Engineer: The target is a GatB/YqeY domain-containing protein from Anaerolineae: MNTQTQEPIRERLKIGLKAAMKARQHEVVSVLRSALSAIDNAEAVPLDASMVAVVGRLNEVARKELSEEQMRAIVQTEVDALKSSIADYQTLGKAEEAEQLQTQWEALNQYLF

The starting nanobody is: QVQLQESGGGLVQAGGSLRLSCKASGIIFSLAMMTWYRQAPGKERELVALINSDGGTATVDSVKGRFTISRDNVQNTVYLEMNNLKPEDTAVYYCNARVFFAGKQYWGQGTQVTVSS

The two are predicted to dock like this:
């Protein structure tokens, strides 16, 4: 159930990024920037640069704004990659590396709720 | 378009050696953490070894001392040197890349390693 006061995930990520920067939480800044970049990349890049040159406006049409569901799927993909890396580091007994990634996972995963 | 292509698998007798390669394209390879996994028939996929972007490596205990992971950032390739191979090393070996700035992970198609007794 989504509340009516909840902003789109992109905006929530941007607000969280600013807060993490002010708090100097470098690991959190890194993961939130990564998620925002992944969303921006999914919207910005056409399939082929030559298609952009031929159509002139294909970028705008071909890349209609991502839906909230699509943006959440991109964030989910990042959360899954973090979870896999945490599991790998835990298997290897590298607790410090796993804890750093756990912090990043927690910071990003909260935006999926 | 990101592609990971494994090669170097095959049939080898116990005690033998193989060198797996995984060539990457479409990513900034020097920023990637590269990982080898393997999956034997009827078993879950398991971690074998990883190498960080800074060159730090780790291997699971079952292959420690026998397998070595390395990378060549000029050739955009990660390697798995497998020595003193045992029948229990028989599996499909998968290459995986994670680039945290891109927020995605990528998989190769796998290469079969078969170790006969």
């Amino acid at each position: 159930m989504n509340t009516q006061t909840q902003e789109p995930i992109r905006e929530r990520l941007k607000i969280g990024l600013k807060a993490a920067m002010k708090a100097r939480q470098h690991e959190v800044v890194s993961v939130l920037r990564s998620a925002l970049s992944a969303i921006d990349n999914a919207e910005a890049v056409p399939l082929d640069a030559s298609m952009v040159a031929v159509v002139g406006r294909l970028n705008e049409v071909a890349r209609k704004e991502l839906s909230e569901e699509q943006m959440r799927a991109i964030v989910q993909t990042e959360v899954d990659a973090l979870k896999s890396s945490i599991a790998d580091y835990q298997t290897l007994g590298k607790a410090e590396e796993a804890e750093q990634l756990q912090t990043q996972w927690e910071a990003l995963n909260q935006y999926l709720f | 378009q990101v592609q990971l292509q494994e090669s170097g698998g095959g049939l080898v007798q116990a005690g033998g050696s193989l060198r797996l390669s995984c060539k990457a394209s479409g990513i900034i390879f020097s920023l990637a953490m590269m990982t080898w996994y393997r999956q034997a028939p009827g078993k879950e996929r398991e971690l074998v070894a990883l190498i960080n972007s800074d060159g730090g490596t780790a291997t699971v205990d079952s292959v420690k001392g026998r397998f070595t992971i390395s990378r060549d950032n000029v050739q955009n390739t990660v390697y798995l040197e497998m020595n003193n191979l045992k029948p229990e090393d028989t599996a499909v070996y998968y290459c995986n890349a994670r680039v945290f700035f891109a927020g995605k992970q990528y998989w190769g198609q796998g290469t079969q390693v078969t170790v006969s007794s």

Where is the site?

Analyst: Mostly on helices, spanning target Ser34 to Asn41 and Ile74 to Glu97. Numbering is sequential along each chain, without an antibody scheme. All structures and binding outcomes here are computed predictions, not measurements.

Engineer: The first design edits the binder's leucine 50 to glutamine and threonine 57 to serine in CDR2, and lysine 104 to proline in CDR3.

Analyst: The start has no reliable pose, so its contacts are unknown. This design is predicted to bind worse. Its placement is also uncertain, leaving the loss unexplained.

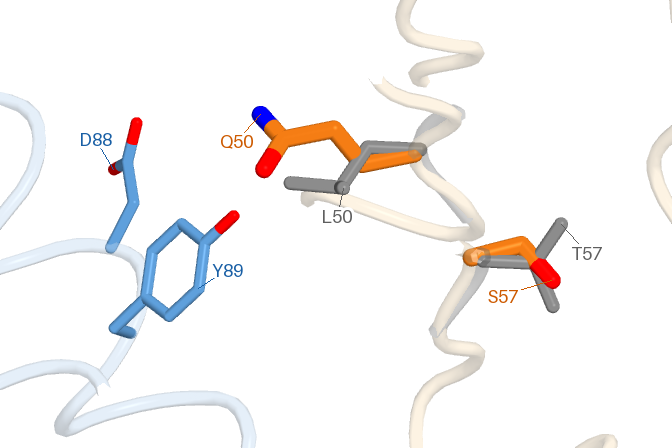
Leucine 50 to glutamine and threonine 57 to serine near target Asp88 and Tyr89, with old side chains overlaid in gray, new ones orange and target residues blue. Throughout, dashed lines are the polar contacts of just the one model drawn; the description keeps to bonds found in a majority of the models.

Engineer: What about asparagine 52 to tryptophan in CDR2, with phenylalanine 101 and glutamine 105 to histidine in CDR3?

Analyst: Predicted binding is weaker than the start's, with no dependable contacts to say why.

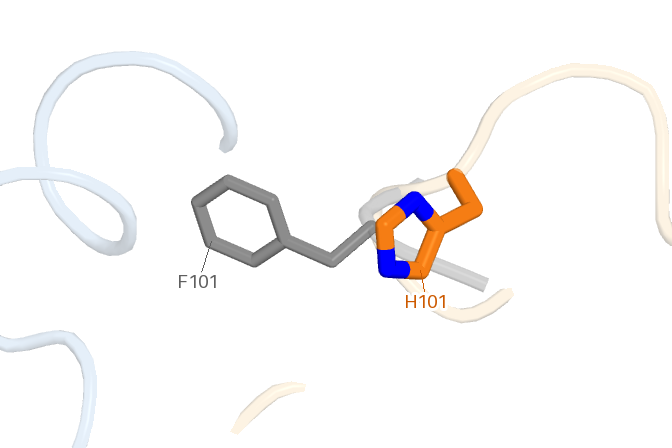
Phenylalanine 101 to histidine, with the old binder overlaid on the new pose.

Engineer: And leucine 50 to methionine, with arginine 98 to threonine and alanine 102 to histidine in CDR3?

Analyst: It is a poorer predicted binder than the start, and its pose is too doubtful to interpret.

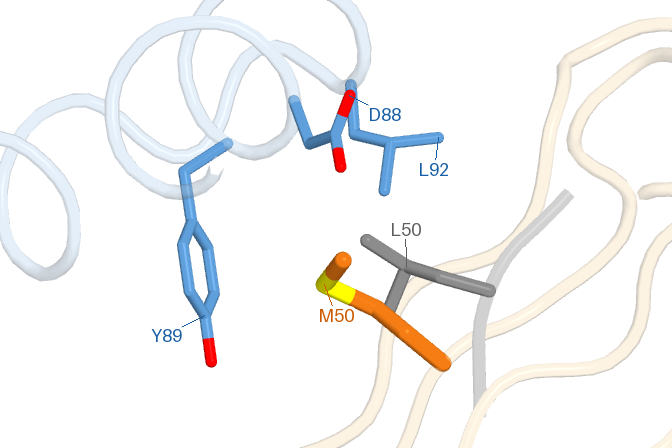
Leucine 50 to methionine near target Asp88, Tyr89 and Leu92.

Engineer: Asparagine 52 to isoleucine and phenylalanine 101 to asparagine?

Analyst: Less likely to bind, by the model, again without an interpretable interface. The start remains the current lead.

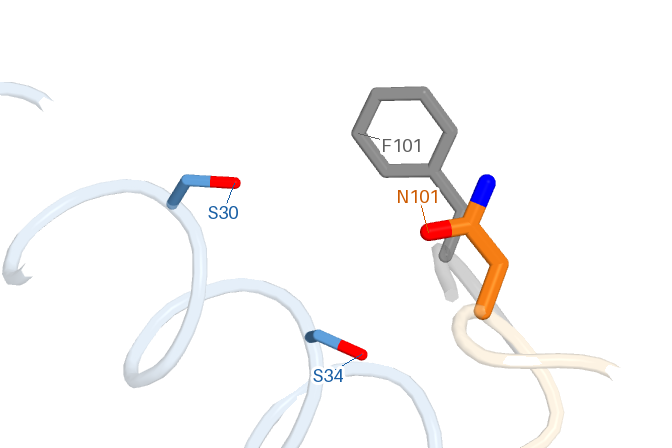
Phenylalanine 101 to asparagine near target Ser30 and Ser34.

Engineer: Phenylalanine 101 to glycine and lysine 104 to arginine?

Analyst: This design is predicted to bind better and becomes the current lead. A credible pose emerges: the Gly101 backbone hydrogen-bonds to the backbone of target Ala38 and to target Glu78, while Arg104 grazes target Thr77. Lacking a side chain, glycine may let CDR3 approach closely, though neither edit is isolated.

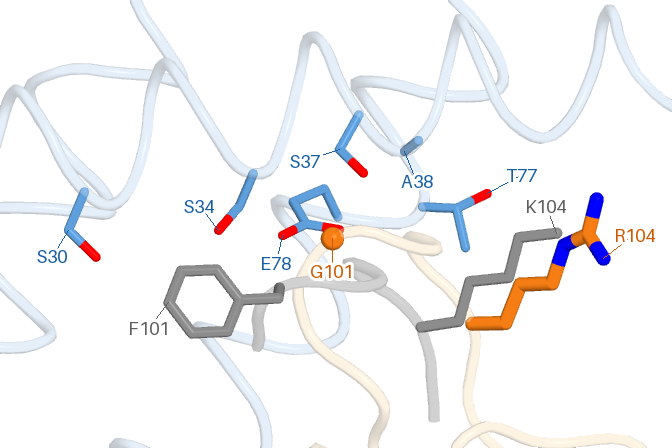
Phenylalanine 101 to glycine and lysine 104 to arginine near target Ala38, Thr77 and Glu78.

Engineer: How about arginine 98 to lysine, glycine 103 to serine and glutamine 105 to glutamate?

Analyst: Arg98 rests against target Ser84 and forms a salt bridge with target Asp88. The Gly103 backbone hydrogen-bonds to target Glu78, and Gln105 brushes target Ser84. After the edits, predicted binding is much weaker. No reliable pose survives, perhaps because the loop needs glycine's flexibility at 103, but the edits are confounded.

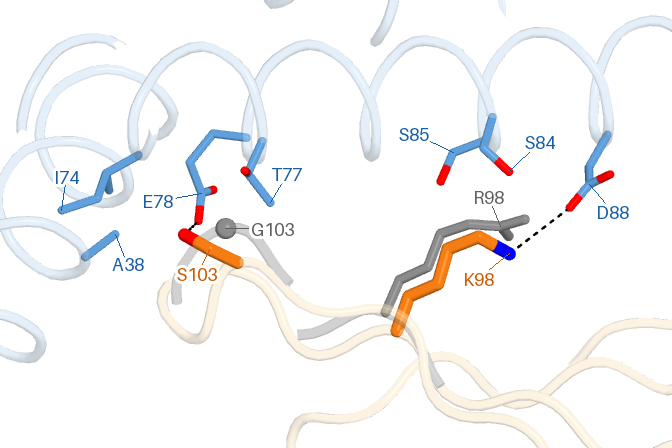
Glycine 103 to serine and arginine 98 to lysine near target Glu78, Ser84 and Asp88.

Engineer: Arginine 98 to tyrosine, with alanine 102 and glycine 103 to valine?

Analyst: Arg98 and Gly103 hold those same bonds, while Ala102 lightly touches target Ala38 and Glu78. This is a far poorer predicted binder, with no trustworthy placement. Removing the positive charge and crowding the loop could both contribute.

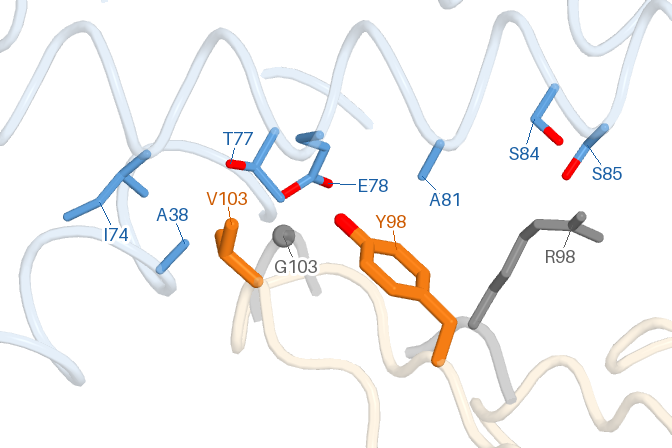
Glycine 103 to valine and arginine 98 to tyrosine near target Glu78, Ala81 and Ser84.

Engineer: Aspartate 54 to glutamate and glycine 56 to leucine in CDR2, plus glutamine 105 to glutamate?

Analyst: Neither CDR2 residue has a steady contact, and Gln105 only skims target Ser84. The design is more likely to bind, by the model, and becomes the current lead. Leu56 packs against target Glu97, and the unedited Asn52 gains a hydrogen bond to target Tyr89. Glu54 has no steady partner, and Glu105 grazes target Thr77 and Ser84. Broader CDR2 contact plausibly explains the gain.

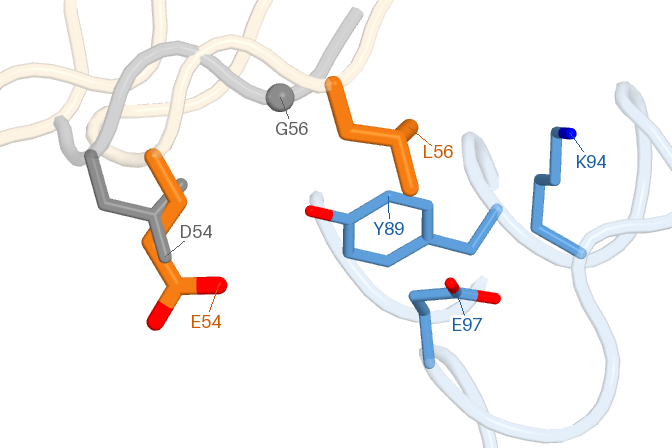
Glycine 56 to leucine and aspartate 54 to glutamate near target Tyr89, Lys94 and Glu97.

Engineer: Threonine 59 to tyrosine in CDR2, and glycine 101 to arginine?

Analyst: Thr59 brushes target Leu92, and the Gly101 backbone now bonds to target Ala38, Asn41 and Glu78. The design is predicted to bind worse. Tyr59 keeps the light contact, but Arg101 loses those bonds and merely grazes target Ser30 and Ser34. A new backbone hydrogen bond from binder Phe100 to target Ser34 apparently cannot compensate.

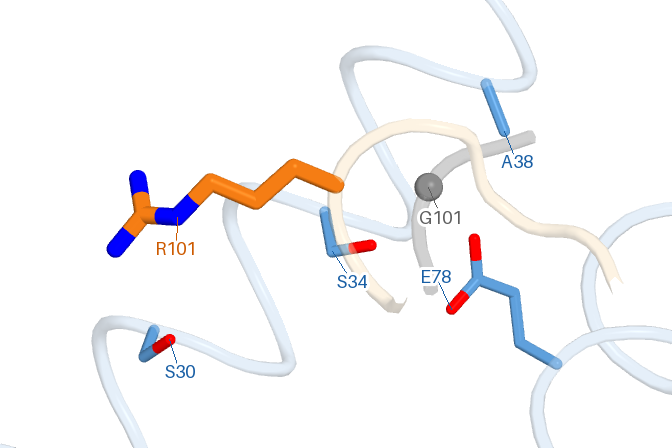
Glycine 101 to arginine near target Ser30, Ser34, Ala38 and Glu78.

Engineer: Glycine 101 to phenylalanine and alanine 102 to glutamine?

Analyst: Gly101 has its backbone bonds, and Ala102 just reaches target Glu78. Predicted binding is weaker with these edits. Gln102 keeps that slight touch and Phe100 again bonds to target Ser34, but Phe101 only skims that serine. Its ring probably keeps the backbone from its former partners.

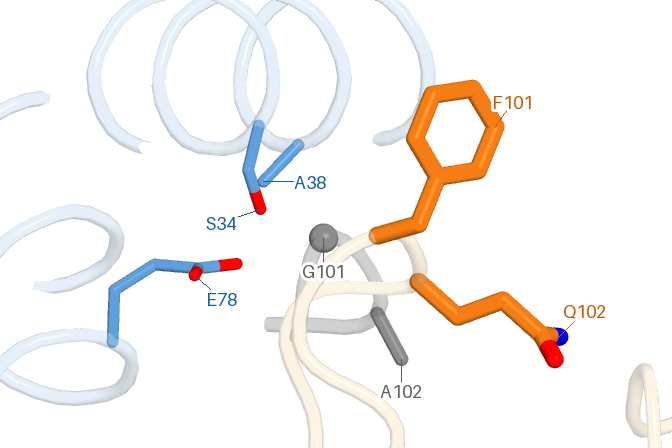
Glycine 101 to phenylalanine and alanine 102 to glutamine near target Ser34, Ala38 and Glu78.

Engineer: Threonine 59 to aspartate, arginine 98 to valine and glycine 103 to proline?

Analyst: Thr59 brushes target Leu92, Arg98 meets target Ala81, Ser84 and Asp88, and Gly103 bonds to target Glu78. By the model, this design is far less likely to bind. Its pose is unreliable, but valine cannot form a salt bridge and proline lacks a backbone amide hydrogen, and either could matter.

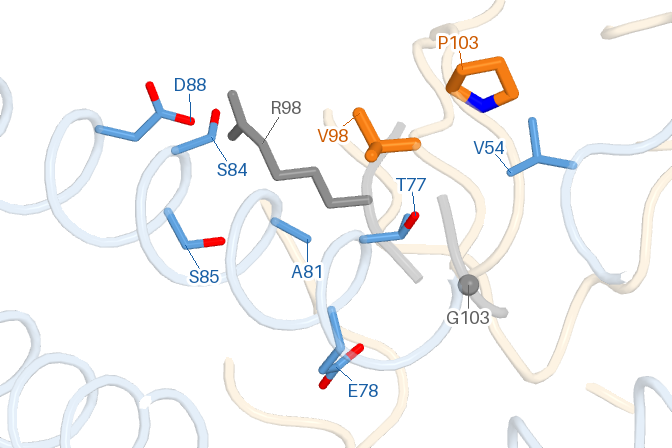
Arginine 98 to valine and glycine 103 to proline near target Glu78, Ala81 and Asp88.

Engineer: Leucine 56 to valine, phenylalanine 100 to alanine and glycine 101 to isoleucine?

Analyst: Leu56 lies against target Glu97, and Phe100 against target Ala81 and Leu82, beside Gly101's bonds. The result is predicted to bind much worse. Val56 hardly reaches target Glu97, Ala100 has no steady contact, and the Ile101 backbone bonds to target Ser34 instead. Lost packing likely compounds the lost bonds.

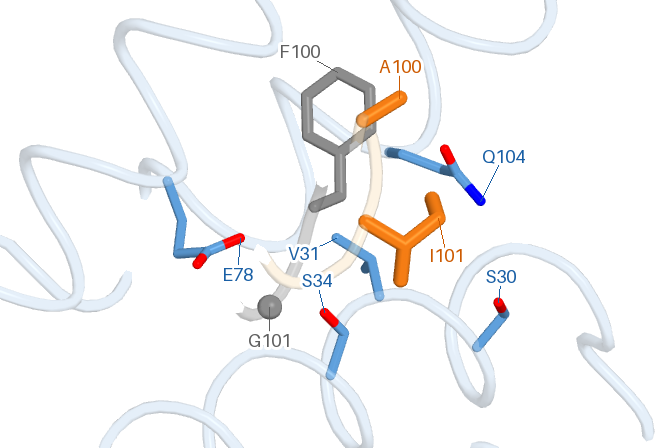
Glycine 101 to isoleucine and phenylalanine 100 to alanine, overlaid near target Ser34 and Glu78.

Engineer: Methionine 33 to leucine in CDR1, phenylalanine 100 to isoleucine and glycine 101 to leucine?

Analyst: Met33 sits against target Ser85 and Tyr89, with Phe100 and Gly101 as before. Predicted binding is far weaker. The pose shifts: Leu33 retains the packing, but Ile100 makes only glancing contacts and the Leu101 backbone bonds to target Ser34. Hydrophobic side chains alone seem unable to replace the ring and glycine.

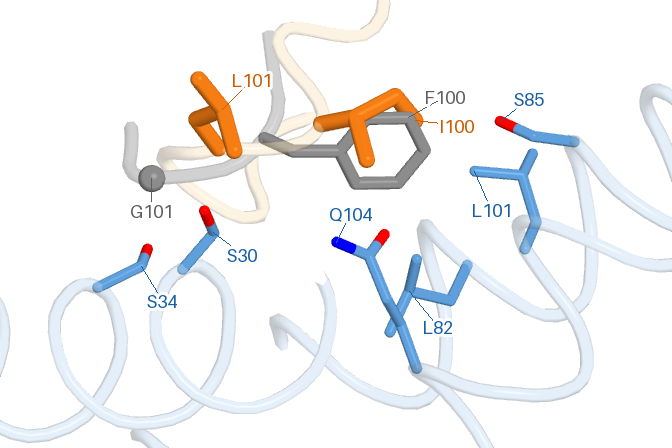
Glycine 101 to leucine and phenylalanine 100 to isoleucine, overlaid near target Ser34, Leu82 and Ser85.

Engineer: Methionine 34 to valine in CDR1, threonine 59 to serine and alanine 102 to phenylalanine?

Analyst: Binder Met34 has no steady target contact, Thr59 brushes target Leu92, and Ala102 grazes target Glu78. This is a better predicted binder and becomes the current lead. Contacts at 34 and 59 are unchanged, while the Phe102 backbone hydrogen-bonds to target Glu78. That bond may help, though no edit can take sole credit.

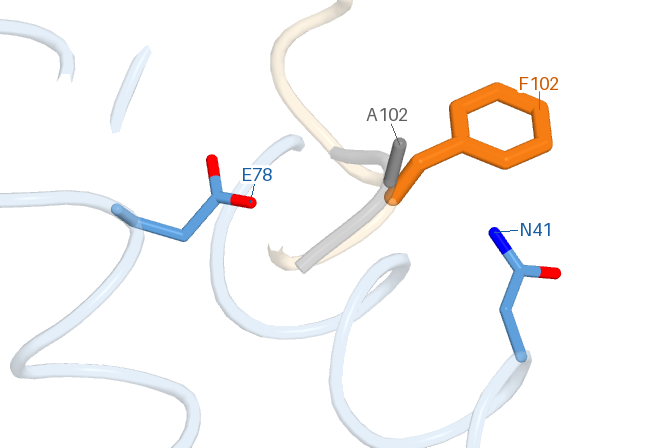
Alanine 102 to phenylalanine near target Asn41 and Glu78.

Engineer: Arginine 98 to alanine, glycine 101 to serine and arginine 104 to tyrosine?

Analyst: Arg98 supplies the salt bridge, Gly101 its backbone bonds, and Arg104 faint contact with target Thr77 and Glu78. The design is predicted to bind far worse. It has no dependable pose, possibly because two anchors are disturbed together.

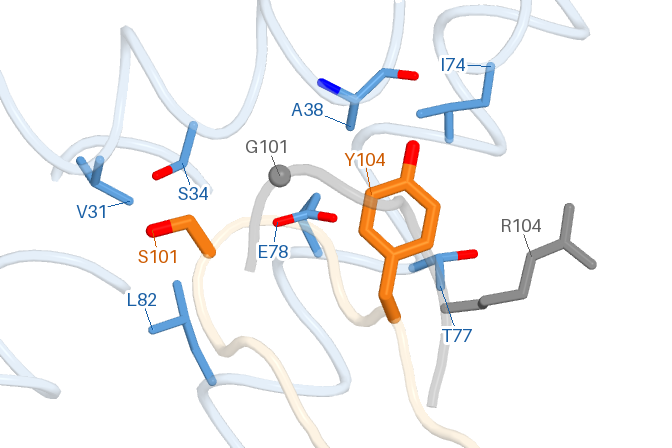
Glycine 101 to serine and arginine 104 to tyrosine, laid onto the earlier pose near target Ala38, Thr77 and Glu78.

Engineer: Leucine 56 to phenylalanine, arginine 98 to lysine and phenylalanine 102 to histidine?

Analyst: Leu56 meets target Glu97, Arg98 pairs with target Asp88, and Phe102 bonds to target Glu78. Predicted binding is weaker. Phe56 packs against target Tyr89, Lys94 and Glu97, and Lys98 preserves arginine's packing and salt bridge, but His102 only brushes target Ala38 and Glu78. The lost backbone bond is one possible cause.

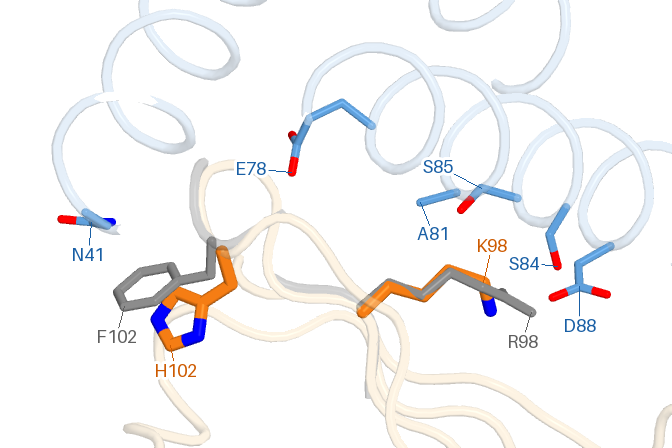
Arginine 98 to lysine and phenylalanine 102 to histidine near target Glu78, Ser84 and Asp88.

Engineer: Which design is best overall?

Analyst: The current lead, carrying Val34, Glu54, Leu56, Ser59, Gly101, Phe102, Arg104 and Glu105: QVQLQESGGGLVQAGGSLRLSCKASGIIFSLAMVTWYRQAPGKERELVALINSEGLTASVDSVKGRFTISRDNVQNTVYLEMNNLKPEDTAVYYCNARVFGFGREYWGQGTQVTVSS

It is predicted to bind far better than the start, with moderate confidence in the interface.

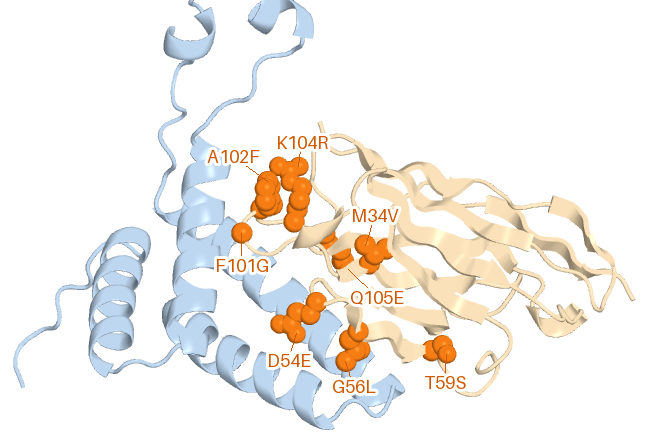
The final complex, with the target pale blue, the binder pale orange and side chains that differ from the start as orange spheres.

Engineer: What does this target want from a binder?

Analyst: The predictions favor a CDR3 whose backbone lies close to the target. Gly101, Phe102 and Gly103 all hydrogen-bond to target Glu78, and Gly101 also to target Ala38 and Asn41. Alongside, they favor an aromatic ring at 100 against target Ala81 and Leu82, and a positive side chain at 98 facing target Asp88.

Hydrophobic binder residues Met33, Leu47, Leu50 and Ala58 cover the patch around target Tyr89 and Leu92, with Leu56 reaching target Glu97. Binder Tyr37 and Asn52 add hydrogen bonds to target Asp88 and Tyr89, respectively.

Because the edits come in groups, rules for single positions remain inferences. Still, the predictions disfavor replacing glycine at 101 or 103, losing the ring at 100, or removing the charge at 98.